# A nanobody against the strands of CheW

The target is the chemotaxis protein CheW from Gluconobacter. CheW proteins couple bacterial chemoreceptors to the kinase CheA.

Target sequence: MSQILIFSSNNQEYSIDIRCVKEIRNWINSTPVPDSSEFLEGIINIRGSVIPLIDFSKKINASGMKHEKKAIIVVEGNNKIISFSVEDVLEILDFEQENLKDFSNLNLNENCSFFEGIINLENRNIFKIDESLFIKDCIHGD

Starting nanobody sequence: QVQLVESGGGLVQPGRSLRLSCAASGYEDPPIVLAWYRQAPGKQRELVASIFSNGRTNYADSVKGRFTISRDNGKNTVYLQMNSLKPEDTAVYYCNVFLSPYWGQGTQVTVSS

Predicted structure:
């Protein structure tokens, strides 16, 4: 059993392994980077370190109602640190691998390459992110 | 600028209760996640309880049913109600903005007869 952080964007719930989460903070404006990918919101300074801030909704090409961003999640993996903005951060839950429904039978677009599957939990469908693939994809963007 | 001030600790007998408070200052908006940690002599600091801005809570197995975390967003204050205290709860208790590097002095809780 492991723990996952649940967050939301565009009325959909997503999750990531809590062990990669380094910080959860209130949303702040970032410094824009000229000629950067459309997913890159900008850069932010965390205790002297400059890290990229990714717009999660844009990164996953989300459709649906857009709400104001409330939070930034800072994650570390593959010797890299990135952050991403989300509309809300909801809770930490225990996760059982047997509750994960694989994407192998769904022909989803390539922008779903970092999703492991869907967790069905108490009438909730929560997308599970592979943190290593997500971080790699954010760094190698365009 | 960021300060965390813990209070409410003390020496108590097993089975008694204590209520810890933590004032967090230097934040413009209420933090998304507030937490209590504890550190017993010779051990690593451990997460005891956390509370999200939406009111959701998490507890370490060792304290479930005995401890209750709460917050007052208007005061940027987090509380830990500790009931049915045991000698193994003896530790210095710290509040923190989820893994932030800003730590206070902590407050000592000692449970002994």
């Amino acid at each position: 059993m492991s723990q996952i952080l649940i967050f939301s964007s565009n009325n959909q719930e997503y999750s990531i392994d809590i062990r990669c989460v380094k910080e959860i903070r209130n949303w702040i404006n970032s410094t824009p980077v000229p000629d950067s990918s459309e997913f890159l919101e900008g850069i932010i300074n965390i205790r002297g370190s400059v890290i990229p801030l990714i717009d999660f909704s844009k990164k996953i090409n989300a459709s649906g109602m857009k709400h104001e961003k409330k939070a930034i999640i800072v994650v570390e993996g593959n010797n890299k640190i990135i952050s991403f903005s989300v509309e809300d951060v909801l809770e930490i839950l225990d996760f059982e691998q047997e509750n994960l429904k694989d994407f192998s039978n769904l022909n989803l677009n390539e922008n779903c390459s970092f999703f492991e599957g869907i967790i069905n939990l108490e009438n909730r469908n929560i997308f599970k992110i592979d943190e290593s693939l997500f971080i790699k994809d954010c760094i190698h963007g365009d | 600028q960021v300060q965390l001030v813990e209070s409410g600790g003390g020496l108590v007998q097993p089975g008694r209760s204590l209520r810890l408070s933590c004032a967090a200052s230097g934040y413009e908006d209420p933090p998304i996640v507030l937490a209590w940690y504890r550190q017993a002599p010779g051990k690593q600091r451990e997460l005891v309880a956390s509370i999200f801005s939406n009111g959701r809570t998490n507890y370490a197995d060792s304290v479930k049913g005995r401890f209750t975390i709460s917050r007052d967003n208007g005061k940027n204050t987090v509380y830990l109600q500790m009931n049915s205290l045991k000698p193994e709860d003896t530790a210095v208790y710290y509040c923190n903005v989820f893994l932030s590097p800003y730590w206070g002095q902590g407050t000592q809780v000692t449970v002994s007869s």

The site lies mostly on β-strands, where target Leu5, Ile24, Val89 and Ile92 offer nonpolar surface beside the polar Asn26 and Glu91. The nanobody approaches with all three CDR loops, including Ile32 from CDR1, Phe52 from CDR2 and Phe98 from CDR3. Numbering runs sequentially along each chain and follows no antibody scheme.

All structures and changes in binding here are computed, not measured. Each variant is compared with the reference, the best design up to that point.

## 1. Methionine at 52, valine at 54

Next to the reference, the variant with methionine in place of Phe52 and valine in place of Asn54 is predicted to bind about equally well. Methionine stays against target Leu90, Glu91 and Ile92 but loses Leu5 and Val89. Valine cannot make asparagine's side-chain hydrogen bond to the backbone of target Leu90. The contacts do not explain why these losses cost so little, and the starting design remains the reference.

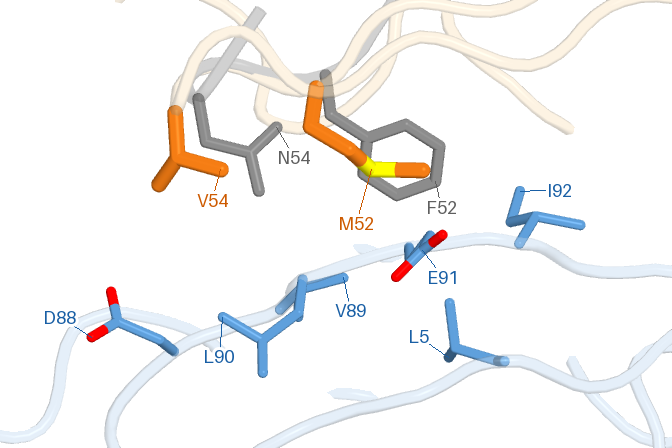
Met52 and Val54 near target Leu5 and Asp88 to Ile92, with old side chains gray, new ones orange and target residues blue. Here and below, any dashes link polar atoms that lie close in one sampled model; the text goes by what most predictions agree on, which may be fewer bonds.

## 2. Isoleucine at 56, leucine at 98

Isoleucine in place of Arg56, with leucine in place of Phe98, gives what is expected to be a worse binder. Arginine forms a salt bridge with target Glu91, and phenylalanine rests on target Ile18 and Ile24. The shorter replacements may reach these partners poorly, but the variant has no reliable pose to confirm this.

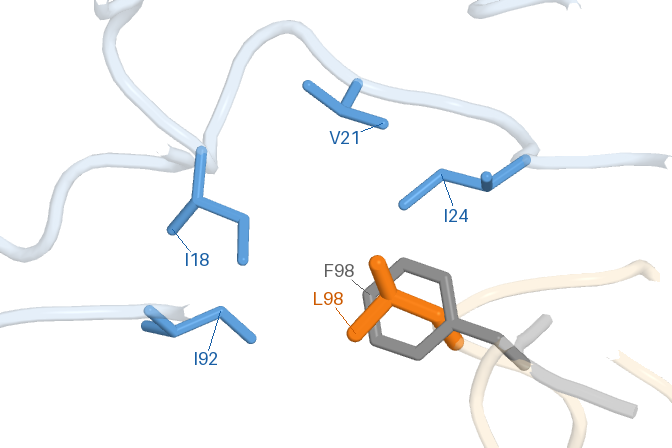
Leucine in place of Phe98, near target Ile18, Val21, Ile24 and Ile92.

## 3. Serine at 30 and 31

The variant with serine in place of both Pro30 and Pro31 shows poorer predicted binding. In the reference, the backbone of Pro30 hydrogen-bonds to target Asn26, which Pro31 only grazes. Proline restricts backbone motion, so removing both may loosen CDR1, although the new arrangement is uncertain.

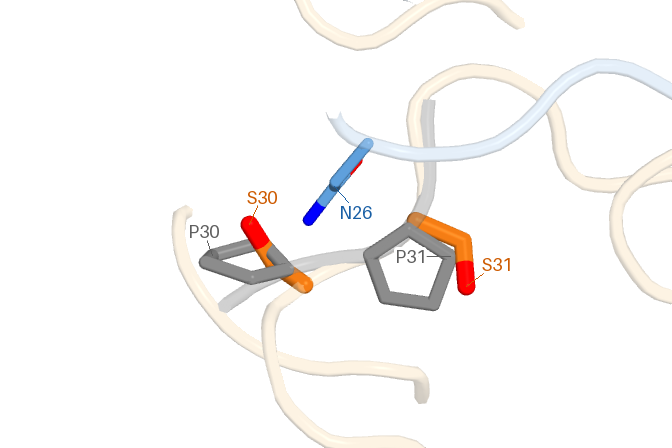
Serines in place of Pro30 and Pro31, beside target Asn26.

## 4. Isoleucine at 53, phenylalanine at 99

With isoleucine in place of Ser53 and phenylalanine in place of Leu99, the computed affinity hardly moves. Binder Ser53 has no stable partner, while Leu99 lies against target Lys22. Neither new side chain can be placed with confidence, and their effects could be small or could cancel. The pair is not kept.

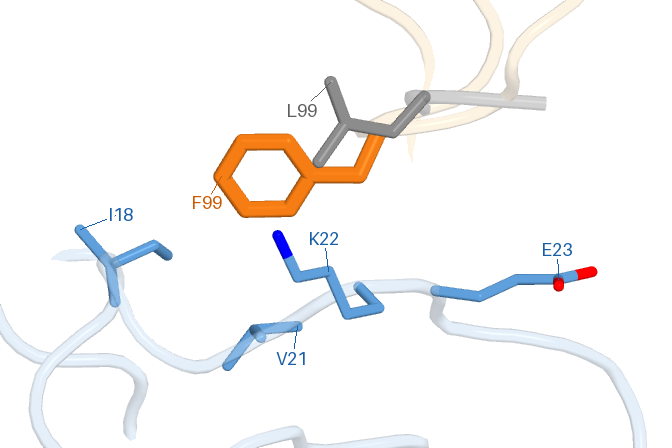
Phenylalanine in place of Leu99, near target Ile18, Val21, Lys22 and Glu23.

## 5. Asparagine at 33, tyrosine at 99

According to the prediction, asparagine in place of Val33 and tyrosine in place of Leu99 make the binder worse at holding the target. The original aliphatic side chains meet target Ile24 and Lys22, respectively. Both replacements bring polar groups that may be costly to bury, but no dependable structure shows where they go.

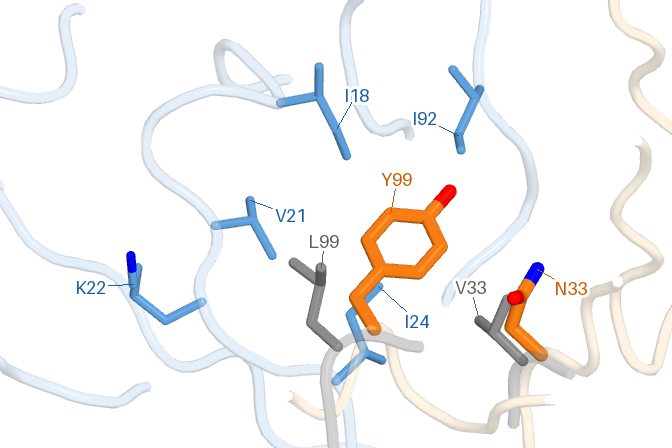
Asn33 and Tyr99 with target Ile18, Val21, Lys22, Ile24 and Ile92.

## 6. Tryptophan at 52

For tryptophan in place of Phe52, the computed verdict is detrimental. Phenylalanine fits against target Leu5 and the stretch from Val89 to Ile92, whereas tryptophan finds no clear placement. The larger indole is plausibly too bulky for this surface.

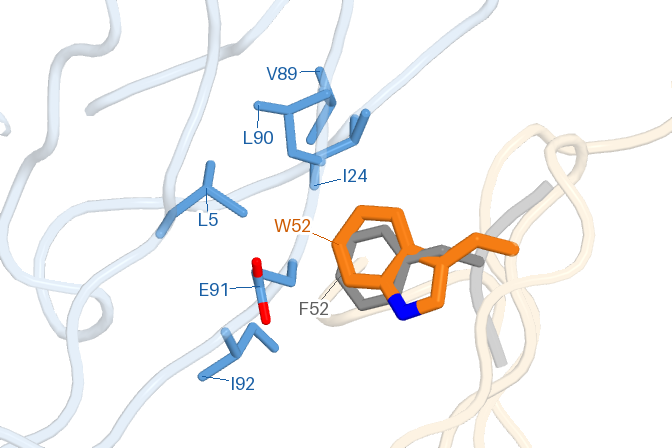
Tryptophan in place of Phe52, near target Leu5, Ile24 and Val89 to Ile92.

## 7. Alanine at 30, tyrosine at 98

Beside the reference, the variant with alanine in place of Pro30 and tyrosine in place of Phe98 is modelled to bind about as well. Alanine preserves the hydrogen bond to target Asn26, which comes from the binder's backbone and needs no proline ring. Tyrosine keeps target Ile18 and trades Ile24 for Ile92, apparently an even exchange. Neither substitution is carried forward.

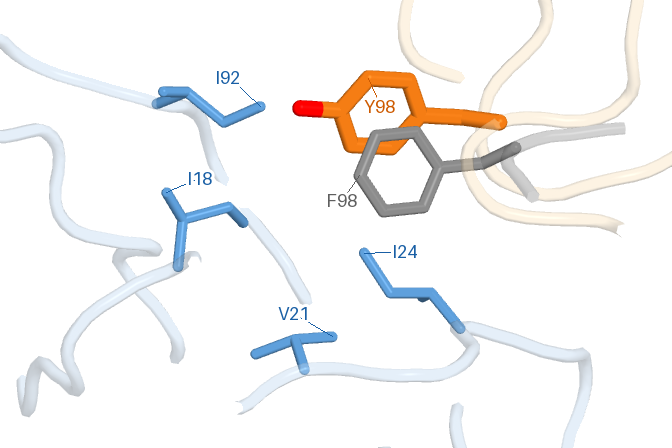
Tyrosine in place of Phe98, near target Ile18, Val21, Ile24 and Ile92.

## 8. Methionine at 34, lysine at 56

Methionine in place of Leu34, with lysine in place of Arg56, yields what is predicted to be a better binder. Position 34 makes no lasting target contact before or after. Lysine still lies along target Glu91 but lacks arginine's salt bridge, so the contacts do not account for the gain. Both substitutions enter the reference.

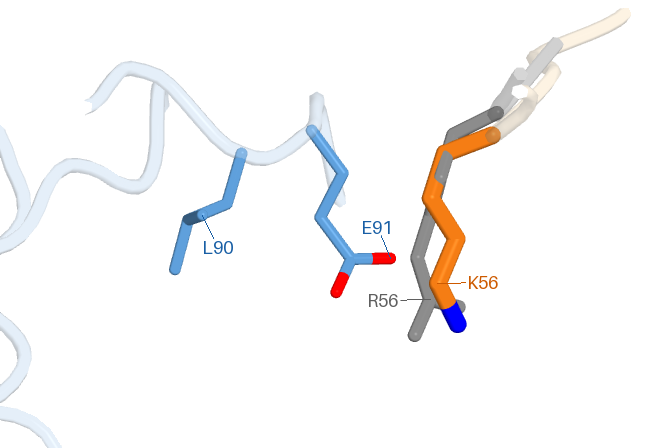
Lysine in place of Arg56, beside target Leu90 and Glu91.

## 9. Glutamate at 32

With glutamate in place of Ile32, the predicted affinity falls sharply. Isoleucine nestles among target Ile24, Asn26, Ala71 and Val89, a largely nonpolar patch. The variant has no trustworthy pose, but a carboxylate here would probably shed its water with little compensation.

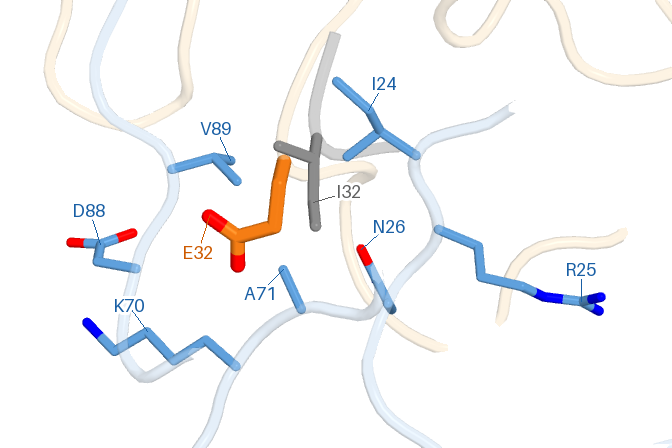
Glutamate in place of Ile32, near target Ile24, Asn26, Ala71, Asp88 and Val89.

## 10. Arginine at 30, histidine at 52

By the prediction, arginine in place of Pro30 and histidine in place of Phe52 leave the binder far worse at holding the target. Pro30 only brushes target Asn26 in the current reference, while Phe52 covers target Leu5 and Val89 to Ile92. A polar imidazole may suit that surface poorly, though the pose is unresolved and arginine could share the blame.

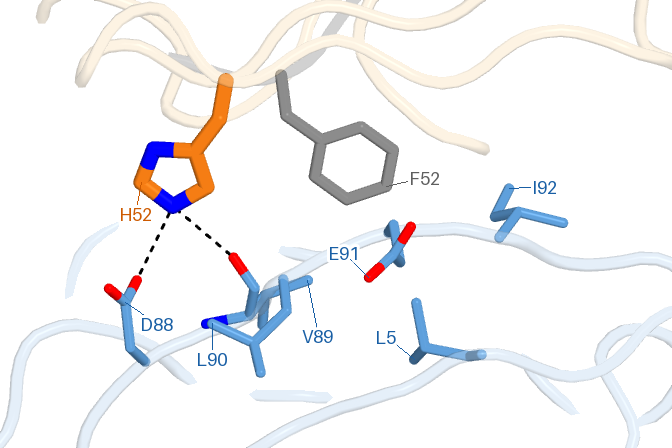
Histidine in place of Phe52, near target Leu5 and Asp88 to Ile92.

## 11. Glutamate at 31, leucine at 101

Glutamate in place of Pro31, with leucine in place of Pro101, is computed to be detrimental. Glutamate leans on target Asn26 and hydrogen-bonds to its backbone, and leucine retains proline's contact with target Arg47. Elsewhere, target Ile24 gains binder Val33 but loses Ile32, and binder Leu99 leaves target Val21. This shift in nonpolar packing may outweigh the new bond.

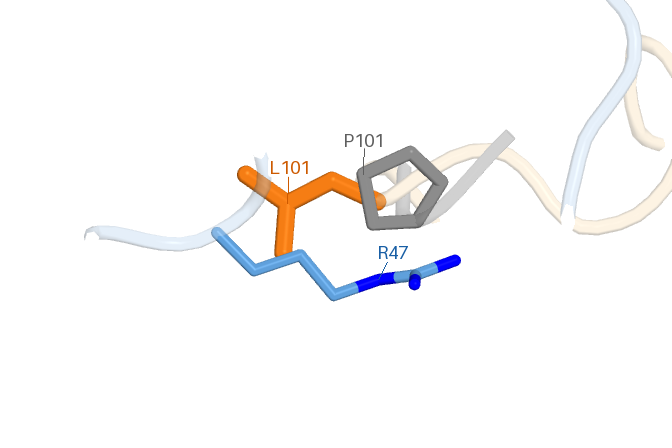
Leucine in place of Pro101 beside target Arg47, with the old binder laid onto the new pose.

## 12. Tyrosine at 32, phenylalanine at 99

The variant with tyrosine in place of Ile32 and phenylalanine in place of Leu99 receives a strongly unfavorable prediction. In the reference, Ile32 occupies the patch around target Ile24 and Val89, and Leu99 meets target Val21 and Lys22. The new contacts are unclear. Since Phe99 is tolerated in variant 4, crowding by Tyr32 is the likelier cause.

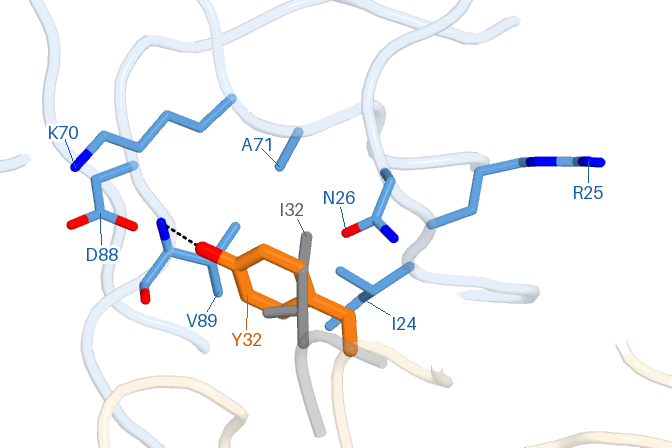
Tyrosine in place of Ile32, near target Ile24, Asn26, Ala71 and Val89.

## 13. Histidine at 58, alanine at 101

Next to the reference, the variant with histidine in place of Asn58 and alanine in place of Pro101 is predicted to bind far better. Histidine gives up asparagine's hydrogen bond to the backbone of target Ile92 but still touches that residue. It also reaches target Gln3 and Asp94, hydrogen-bonding to the latter. Binder Lys64, in the framework, gains a salt bridge to the same aspartate, and binder Val33 meets target Ile24.

Meanwhile, alanine releases target Arg47, and binder Leu99 draws back from target Val21 and Lys22. The polar network around target Asp94 plausibly outweighs these losses, although neither substitution is tested alone. Both are carried forward.

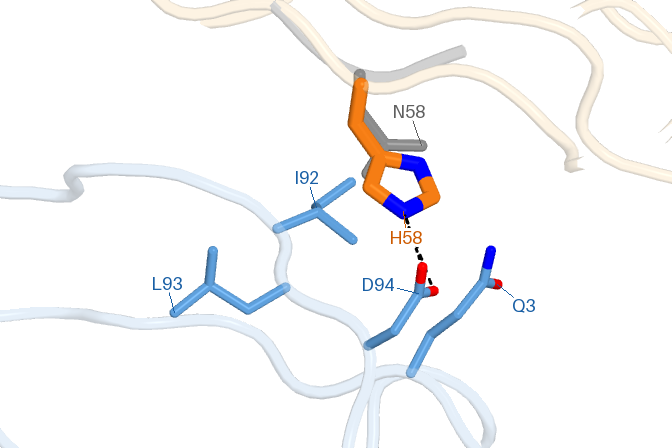
Histidine in place of Asn58, with target Gln3, Ile92, Leu93 and Asp94.

## 14. Threonine at 31, lysine at 33

Threonine in place of Pro31, with lysine in place of Val33, is expected to make a much worse binder. Proline only skims target Asn26, but valine sits against target Ile24. A charge beside that hydrocarbon and a looser loop are both possible causes, and no reliable pose distinguishes them.

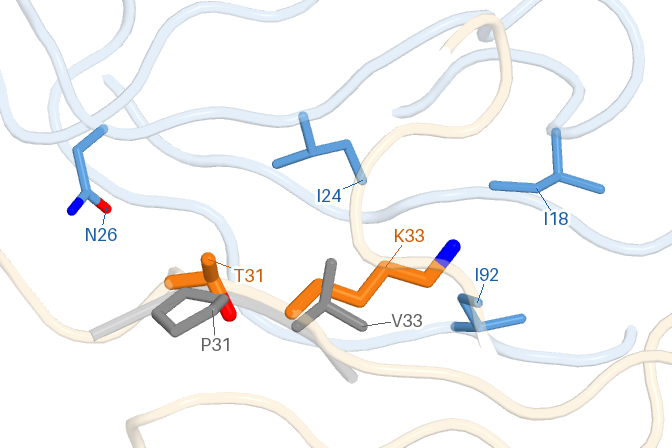
Thr31 and Lys33 with target Ile18, Ile24, Asn26 and Ile92.

## 15. Tyrosine at 52, valine at 54

The variant with tyrosine in place of Phe52 and valine in place of Asn54 shows much poorer modelled binding. It adds a hydroxyl to the ring that covers target Leu5 and Val89 to Ile92, and removes the amide that bonds to target Leu90. Its geometry is uncertain. Val54 is tolerated alongside methionine in variant 1, which casts suspicion on the tyrosine or the combination.

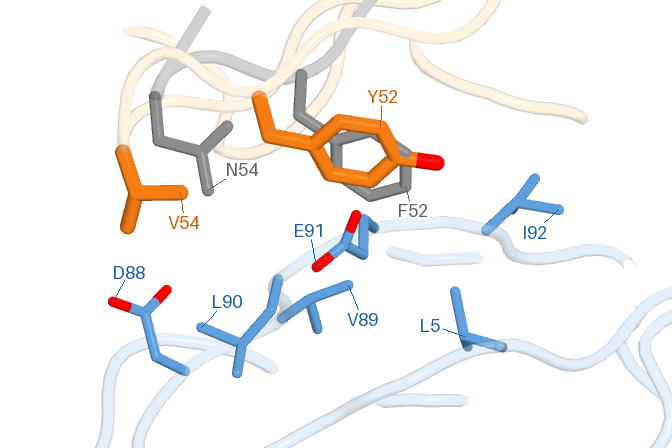
Tyr52 and Val54 near target Leu5 and Asp88 to Ile92.

## 16. Phenylalanine at 99

With phenylalanine in place of Leu99, the computed affinity rises. Leucine in this reference only grazes target Val21 to Ile24, whereas the larger ring settles on target Ile24 and Ile92, probably burying more nonpolar surface. Binder Ile32 also exchanges its packing against target Asn26 for a backbone hydrogen bond to it.

The substitution is kept. In variants 4 and 12, its benefit may be masked by the accompanying substitution, or may require the interface that arises in variant 13.

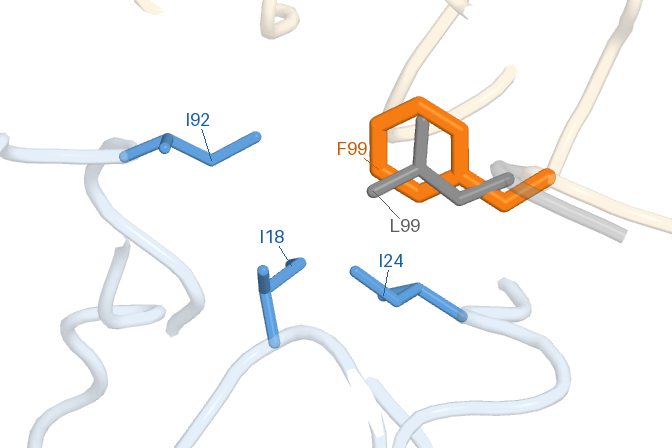
Phenylalanine in place of Leu99, with target Ile18, Ile24 and Ile92.

## 17. Serine at 31, leucine at 32

According to the prediction, serine in place of Pro31 and leucine in place of Ile32 weaken the binder's hold. Leucine keeps target Ile24 and Val89 and adds packing on Asn26 and Ala71, while serine has no steady partner. However, the backbone hydrogen bonds from binder positions 30 and 32 to target Asn26 disappear, and binder Ser100 leaves target Glu23. The extra packing seems not to repay a less well aligned loop.

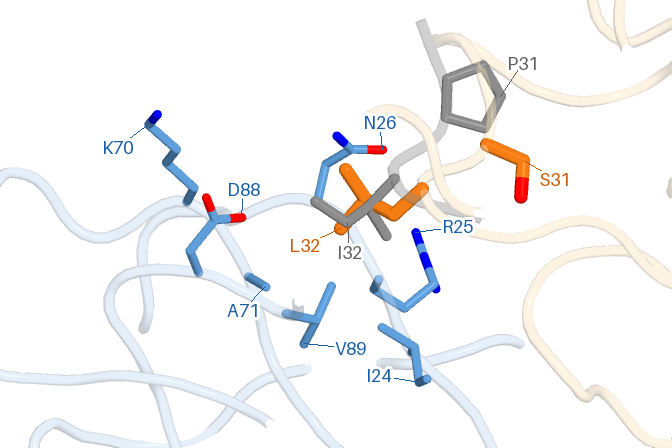
Ser31 and Leu32 near target Ile24, Asn26, Ala71 and Val89.

## 18. Tyrosine at 54

For tyrosine in place of Asn54, the computed verdict is strongly detrimental. Asparagine hydrogen-bonds to the backbone of target Leu90, and tyrosine to that of both Val89 and Leu90. These contacts do not explain the loss, though accommodating the large ring may strain CDR2.

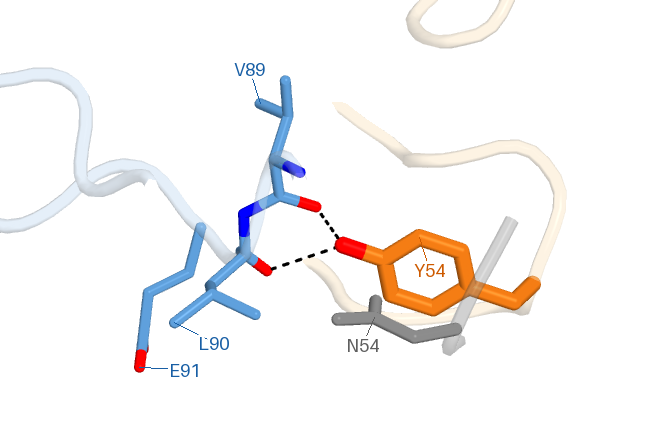
Tyrosine in place of Asn54, beside target Val89, Leu90 and Glu91.

## The resulting design and what CheW wants

Variant 16 is the best design, predicted to bind far better than the start, and its interface is modelled with confidence. It carries Met34, Lys56, His58, Phe99 and Ala101.

Final nanobody sequence: QVQLVESGGGLVQPGRSLRLSCAASGYEDPPIVMAWYRQAPGKQRELVASIFSNGKTHYADSVKGRFTISRDNGKNTVYLQMNSLKPEDTAVYYCNVFFSAYWGQGTQVTVSS

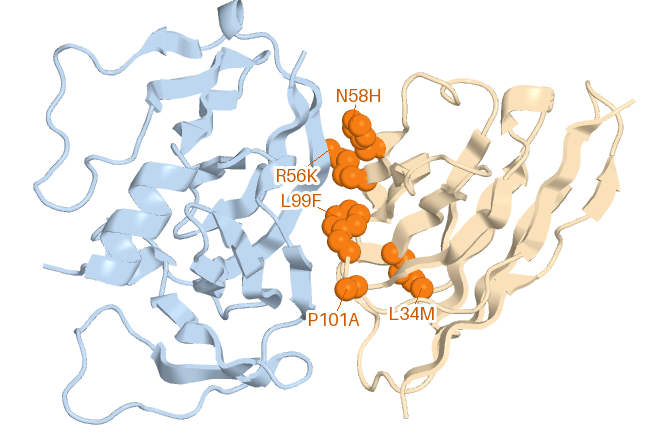
The final complex, with the target pale blue, the binder pale orange and side chains that differ from the start as orange spheres.

The predictions favor a closely fitted nonpolar center. Binder Ile32 and Val33 supply aliphatic side chains against target Ile24, Phe52 covers target Leu5 and Val89 to Ile92, and Phe99 spans target Ile24 and Ile92. An aromatic residue also appears to suit binder position 98, which in the final design lies along target Glu23 to Arg25 and pairs backbone to backbone with Ile24.

Around this center, they favor well-placed polar groups: the CDR1 backbone bonded to target Asn26, the compact binder Asn54 at target Leu90, and binder His58 and Lys64 converging on target Asp94. The salt bridge to target Glu91 and the contact with target Arg47 appear dispensable.

They disfavor a negative charge at binder position 32, tryptophan at 52 and tyrosine at 54. Paired substitutions also caution against a large ring at 32, polar or charged residues at 33, polar rings at 52 and the replacement of Pro31. Added contacts are best sought where they preserve the nonpolar fit and the hydrogen bonds of the CDR1 backbone.